# Mutating a minibinder against a PadR-family regulator

A tyrosine on one helix of the target, a bacterial PadR-family transcriptional regulator, offers a binder both an aromatic ring to lie against and a hydroxyl for hydrogen bonding. A 74-residue helical minibinder is modelled over this site.

Target sequence: MTTPKRELLPGTLDMLILKTLTVQAMHGYGIAQELQRRSDDVIRVEEGSLYPALQRMRQKGWITAAWGQTPNNQRARYYTITRAGRKQLGEQEAGFAELIAAIQQVLGST

Starting binder: MTEKEFERFRKVDKVLEAMEEKLPEQSDEVIDFILSRPEQFELMKSMVKAGLSVEEIMKILDKAFEKYLKEKGQ

Here is the predicted structure of the unmutated complex.
Amino acid sequence: MTTPKRELLPGTLDMLILKTLTVQAMHGYGIAQELQRRSDDVIRVEEGSLYPALQRMRQKGWITAAWGQTPNNQRARYYTITRAGRKQLGEQEAGFAELIAAIQQVLGST
Amino acid sequence: MTEKEFERFRKVDKVLEAMEEKLPEQSDEVIDFILSRPEQFELMKSMVKAGLSVEEIMKILDKAFEKYLKEKGQ
């Protein structure tokens, strides 16, 4: 936590959200917490960037939203990945893998 | 994640739910208005970060949404 946050490459947030939601439906806090946990605190997503992304993805049909209860009996908006969302995730993962490989070739890694 | 970060997420959800309950026939449109329009999204983000209550945020967003609807001719 020595830096306030790290910027993601443009267009990667959607992929990461979709990947997280393949595990289970989650509310916004759960998604942000899981991204932070799985990246060892490298990826920190604030509510201000997360909620607009979720709404855009809902409009595209990649996720659905529904109100539910947290384990603490609090109401939260839960998001569930759709079949279209899983397809989109696969395409984005493939495109990202190609980009990373190309960047590594330029940098002389691997 | 800090307790303050958690509370900001919770407050967003509370505001969204409150707006849907207030405007049940327009719930999808009001959520899109809040989250998908950059000006309204930045306004809500600023109010949440400033610590305004759910009621205070709701009143401001409701007024903004009424203005938006009148400009659309509704």

All structures and binding changes here are computed predictions, not measurements. Each step mutates the working design, meaning the best binder so far.

## Step 1: Asp13→Ala

Is the Asp13→Ala variant predicted to bind more tightly than the working design?

Result: No; predicted binding is far weaker. Asp13, in binder helix 1, touches the target's Trp67 and hydrogen-bonds to its Tyr51 and Arg77 backbone. Alanine's methyl cannot make these bonds, and no reliable binding arrangement emerges.

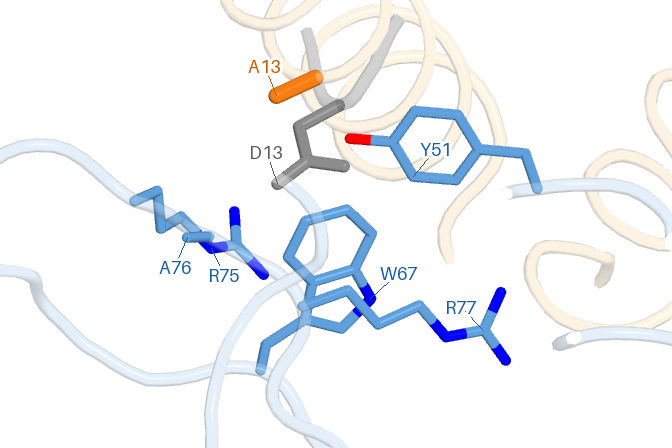
Asp13→Ala, with the old side chain gray, the new one orange, and target residues including Tyr51, Trp67 and Arg77 blue. Only one of the repeated predictions is pictured each time, with dashes for its possible hydrogen bonds; the text counts only contacts that most of the models share.

## Step 2: Phe9→Asn

True or false: Phe9→Asn strengthens predicted binding.

Result: False; it gets far weaker. Phe9, in helix 1, nestles among target Gly28, Tyr29, Ala32, Glu46, Glu47, Leu50 and Tyr51. Small, polar asparagine probably cannot fill this pocket, and the binder's placement becomes uncertain.

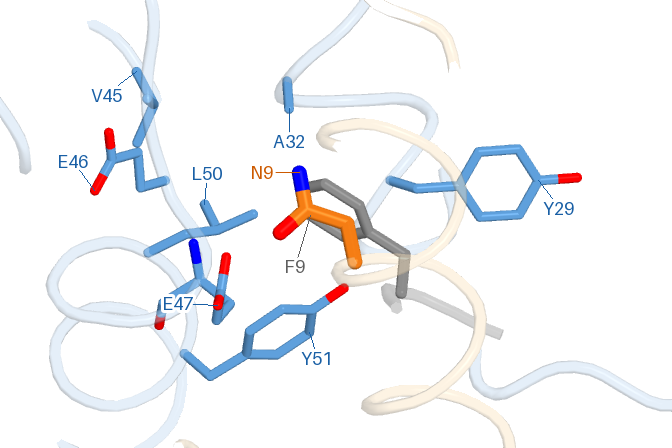
Phe9→Asn beside target Tyr29, Leu50 and Tyr51.

## Step 3: Phe9→Asp

How does Phe9→Asp compare with the working design in predicted affinity?

Result: It falls far short. The ring's packing gives way to no dependable modelled complex, plausibly because burying a carboxylate near target Glu46 and Glu47 is costly.

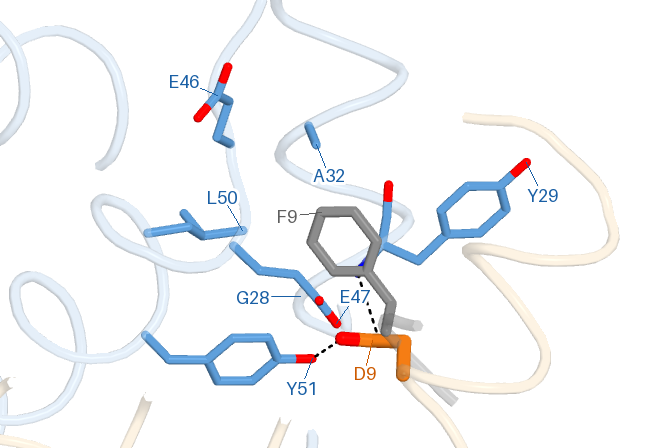
Phe9→Asp beside target Glu46, Glu47 and Tyr51.

## Step 4: Phe9→Leu

Does Phe9→Leu tighten modelled binding?

Result: No; it is weaker. Leucine still reaches target Tyr29, Glu47 and Tyr51 but loses Gly28, Ala32, Glu46 and Leu50. Neighbouring binder residues gain contacts, apparently too little to replace the ring.

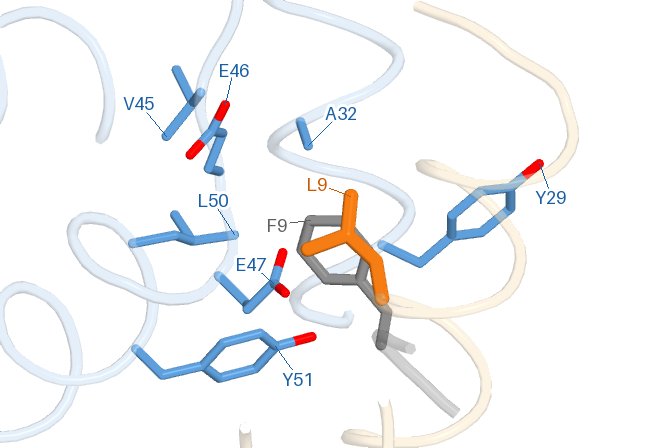
Phe9→Leu among target Tyr29, Ala32 and Tyr51.

## Step 5: Val48→Arg

True or false: Val48→Arg improves computed binding.

Result: False; it is essentially unchanged, so valine stays. This helix 3 position goes from no lasting target contact to a salt bridge with target Glu47, perhaps too exposed to add much.

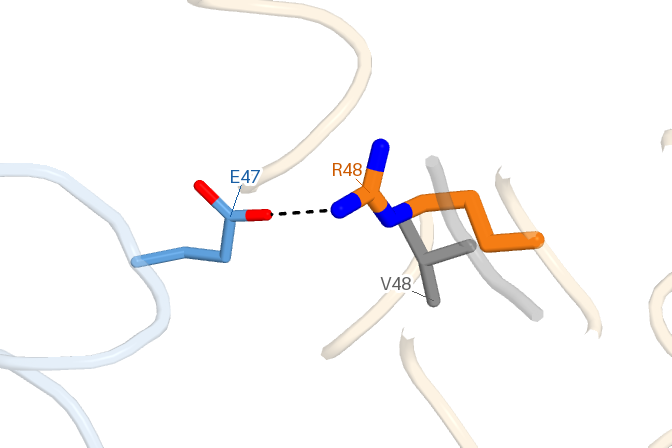
Val48→Arg near target Glu47.

## Step 6: Asp13→Arg

Where does Asp13→Arg stand in expected affinity?

Result: Far below the working design. Aspartate's hydrogen bonds to target Tyr51 and Arg77 give way to an uncertain complex. A long cation probably suits neither the space nor the nearby target arginines.

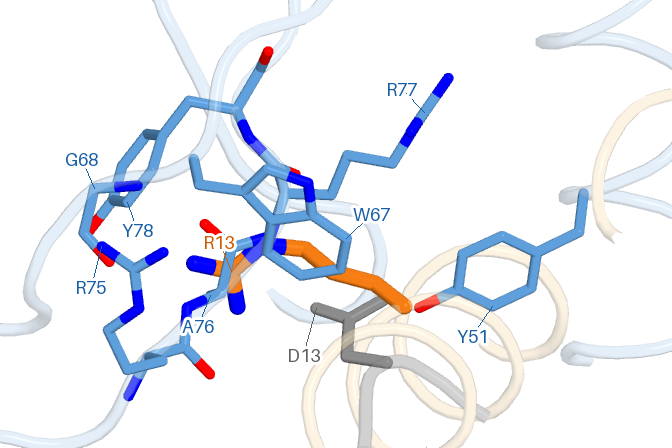
Asp13→Arg, laid onto the earlier design's pose, with target Tyr51, Arg75 and Arg77.

## Step 7: Asp32→His

Is Asp32→His predicted to grip the target more tightly?

Result: No, there is essentially no change, and aspartate stays. From helix 2, Asp32 hydrogen-bonds to target Gln55 and Gln59. Histidine keeps the former bond and rests against Gln59, which also loses its bond to binder Ser36. Packing may offset the lost bonds.

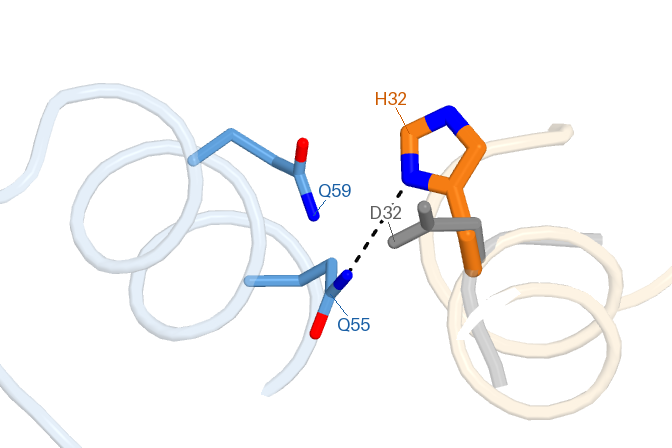
Asp32→His with target Gln55 and Gln59.

## Step 8: Leu35→Val

True or false: Leu35→Val strengthens modelled binding.

Result: False; it weakens. Both side chains touch target Tyr51 and Gln55 from helix 2, but with valine, binder Asp32 and Ser36 lose hydrogen bonds to target Gln55 and Gln59, respectively. The shorter residue may seat the helix differently.

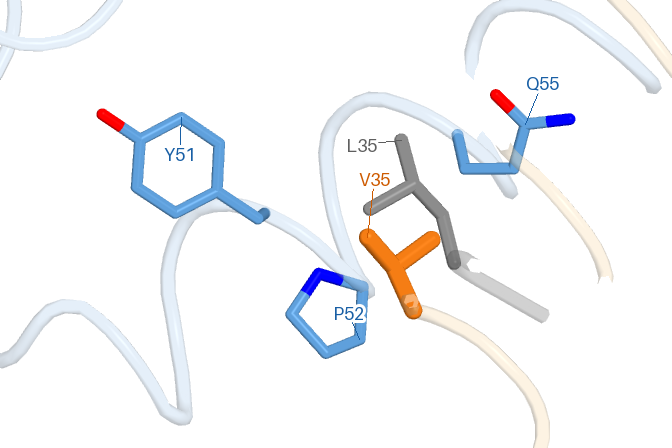
Leu35→Val against target Tyr51, Pro52 and Gln55.

## Step 9: Arg8→His

How does Arg8→His compare in computed affinity?

Result: It matches the working design closely and is not kept. Arginine, in helix 1, forms a salt bridge with target Glu47, whereas histidine only grazes it. That bridge seems dispensable.

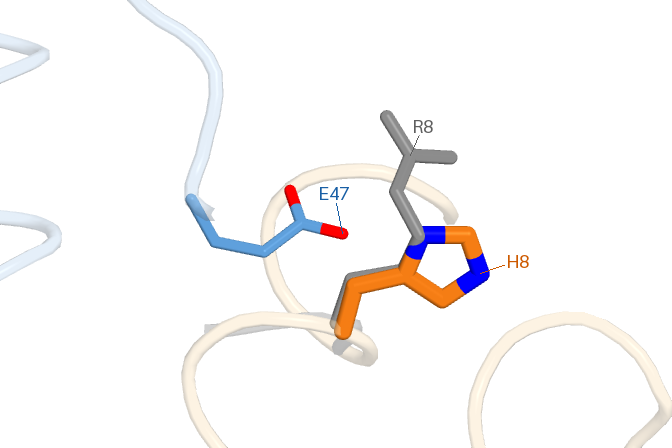
Arg8→His beside target Glu47.

## Step 10: Asp13→Met

Is the Asp13→Met variant expected to bind more tightly?

Result: No; predicted binding is weaker. Methionine lies against target Glu47 and Tyr51, without aspartate's hydrogen bonds. This packing and a new salt bridge from binder Glu21 to target Arg75 may explain why it costs less than alanine or arginine.

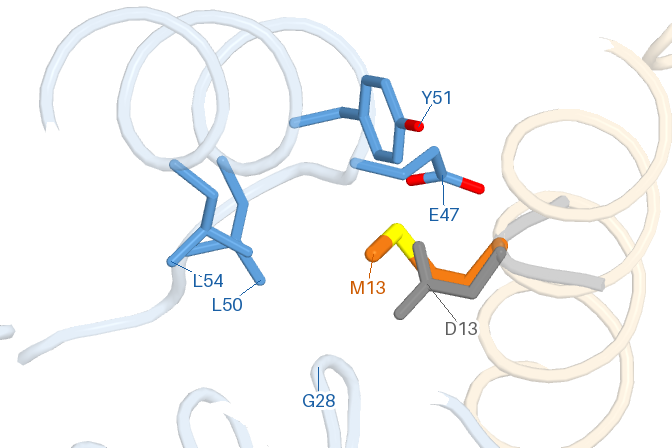
Asp13→Met, with the old binder laid onto the new pose, near target Glu47 and Tyr51.

## Step 11: Val12→Ile

True or false: Val12→Ile strengthens predicted binding.

Result: True, it improves, and Ile12 enters the working design. Both residues touch target Glu47 and Tyr51 from helix 1, while binder Phe9 loses contact with target Glu46. The contacts alone do not explain the gain; isoleucine's extra carbon may fit more snugly.

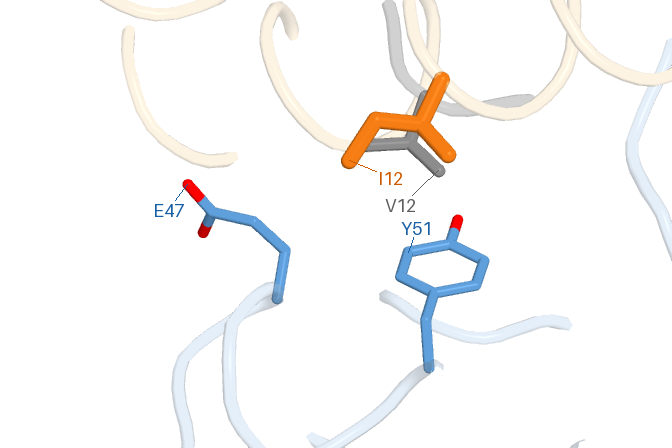
Val12→Ile against target Glu47 and Tyr51.

## Step 12: Phe9→Thr

How does Phe9→Thr fare in modelled affinity?

Result: It falls far short of the new working design. Threonine retains target Tyr29 and Tyr51, including the backbone hydrogen bond to Tyr51, but loses Gly28, Ala32, Glu47 and Leu50, probably leaving the pocket underfilled.

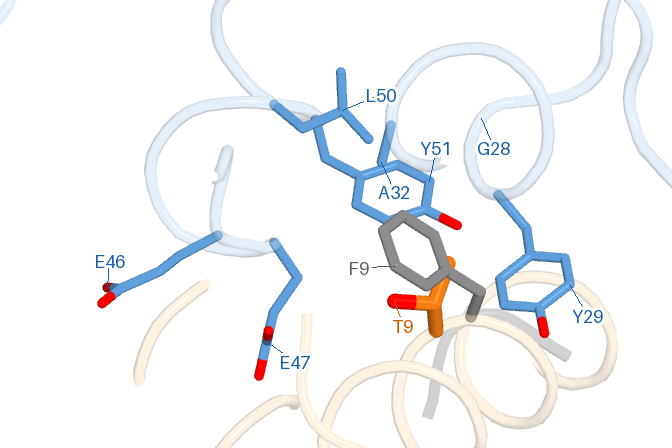
Phe9→Thr among target Tyr29, Leu50 and Tyr51.

## Step 13: Lys45→Arg

Does Lys45→Arg give tighter predicted binding?

Result: Yes, and Arg45 joins the working design. From helix 3, lysine merely brushes target Gly48. Arginine settles against it and forms a salt bridge with target Glu47. Its broad guanidinium group may help by combining packing with charge pairing.

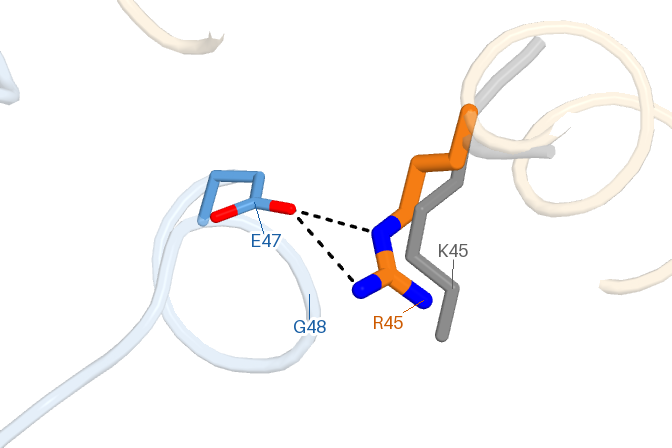
Lys45→Arg with target Glu47 and Gly48.

## Step 14: Leu35→His

True or false: Leu35→His strengthens computed binding.

Result: False; it gets far weaker. In the working design, leucine rests on target Gln55. Histidine touches Tyr51 too, but binder Ser36 loses its bond to target Gln59, as with valine. A rigid, polar ring probably fits poorly here.

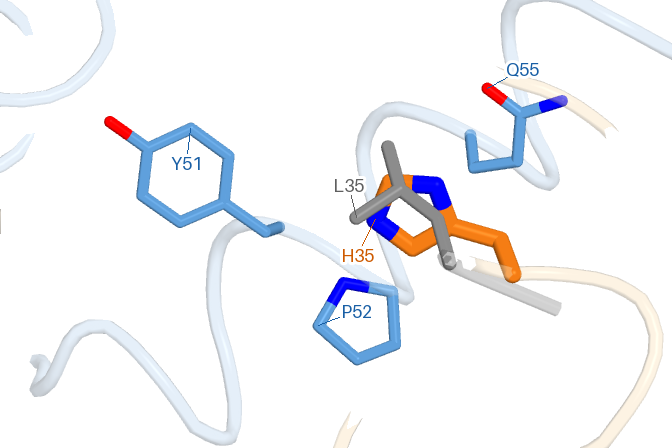
Leu35→His beside target Tyr51, Pro52 and Gln55.

## Step 15: Leu16→Arg

How does Leu16→Arg compare in expected affinity?

Result: It trails the working design badly. Leu16, in helix 1, lies against target Trp67. Arginine keeps that contact and hydrogen-bonds to target Tyr79, but approaches positively charged target Arg77, whose backbone bond to binder Asp13 disappears. Repulsion and the lost bond are likely causes.

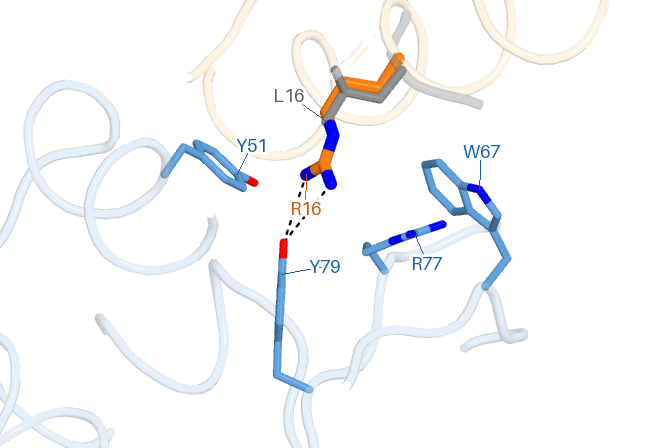
Leu16→Arg near target Trp67, Arg77 and Tyr79.

## Step 16: Met1→Leu

Is Met1→Leu modelled to bind more tightly?

Result: No, it is about the same, so methionine stays. Both terminal residues touch target Tyr29 and Ala32. Leucine adds Gln33 and a backbone hydrogen bond to target Gln36, which may matter little at a flexible chain end.

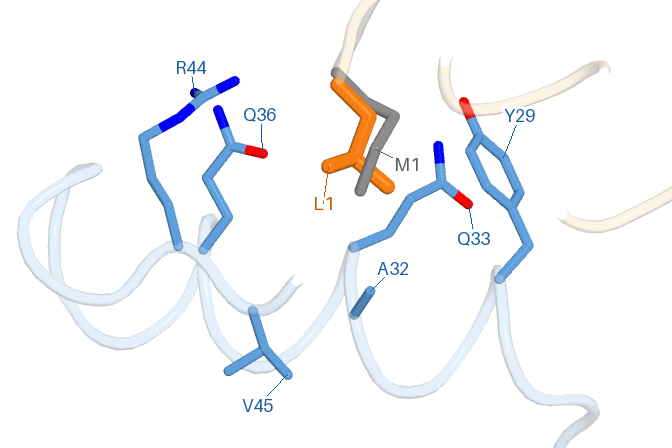
Met1→Leu with target Tyr29, Ala32, Gln33 and Gln36.

## Step 17: Leu52→Met

True or false: Leu52→Met improves predicted binding.

Result: False; it is essentially unchanged, and leucine stays. Neither side chain in this binder loop steadily touches the target, which probably explains the tie.

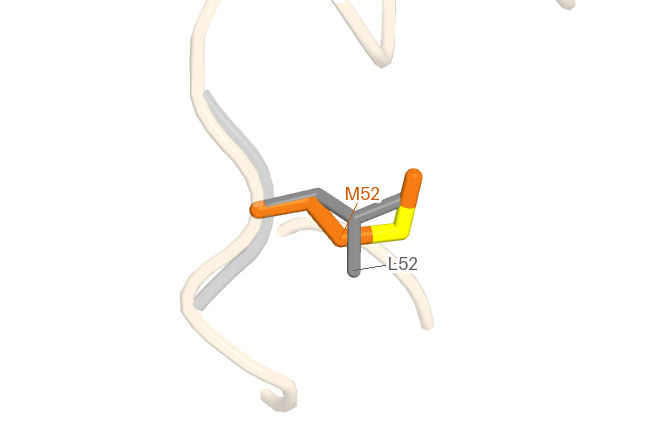
Leu52→Met, with no target residue near enough to draw.

## Step 18: Ile31→Glu

Where does Ile31→Glu stand in computed affinity?

Result: Below the working design. Ile31, in helix 2, only skims target Gln55 and Arg77, whereas glutamate forms salt bridges with target Arg58 and Arg77. These contacts do not explain the decline; isoleucine may support the binder's own fold.

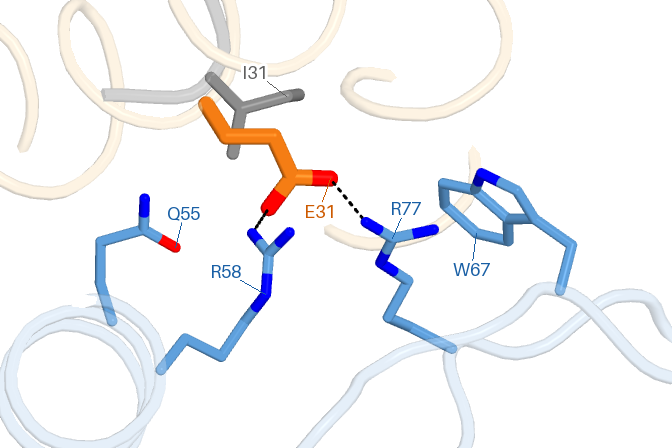
Ile31→Glu near target Gln55, Arg58 and Arg77.

## Step 19: Phe9→Ile

Does Phe9→Ile tighten predicted binding?

Result: No; it is far weaker. Of the ring's target partners, only Tyr29 and Tyr51 remain, and the backbone hydrogen bond to Tyr51 is gone. Branching next to the backbone may make isoleucine a poorer fit than leucine.

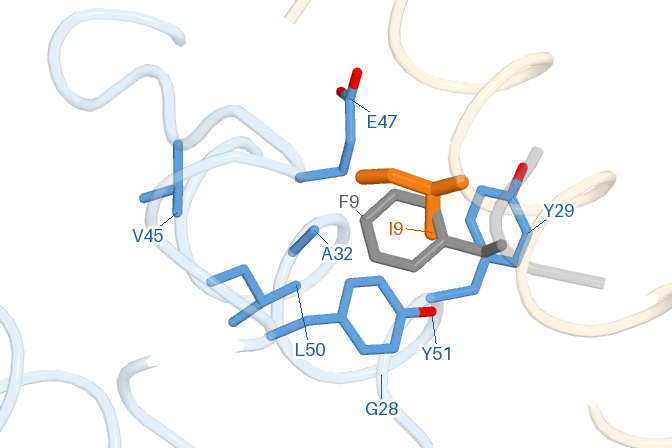
Phe9→Ile among target Tyr29, Leu50 and Tyr51.

## What the target wants

The best design carries Val12→Ile + Lys45→Arg. Its interface is confidently modelled, and its predicted binding is far better than the starting binder's.

Final sequence: MTEKEFERFRKIDKVLEAMEEKLPEQSDEVIDFILSRPEQFELMRSMVKAGLSVEEIMKILDKAFEKYLKEKGQ

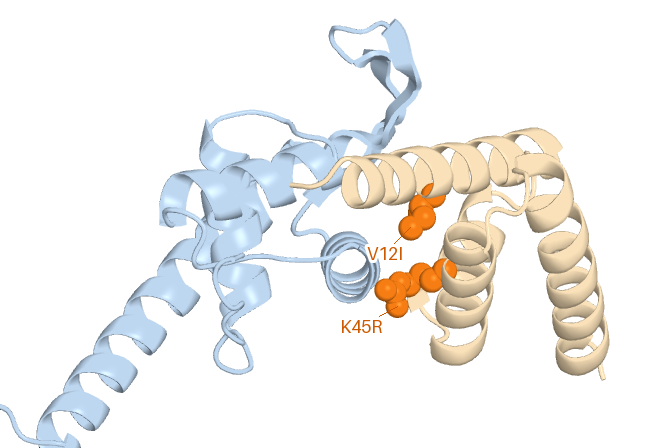
The final complex, with the target pale blue, the binder pale orange, and the Ile12 and Arg45 side chains as orange spheres.

The predictions favor a binder anchored around target Tyr51. Binder position 9 does best with phenylalanine filling the pocket between target Tyr29 and Tyr51, and position 13 with aspartate hydrogen-bonding to target Tyr51 and the Arg77 backbone. Around these, they favor well-fitted hydrophobic residues: Ile12 against target Glu47 and Tyr51, Leu16 against target Trp67, and Leu35 against target Gln55. Arginine is preferred to lysine at binder position 45, facing target Glu47 and Gly48.

They disfavor smaller or polar residues at binder positions 9 and 35, replacing Asp13, a positive charge beside target Arg77, and glutamate at binder position 31. The mutations tried at binder positions 1, 8, 32, 48 and 52 change little, and a new salt bridge alone is no assurance of better predicted binding.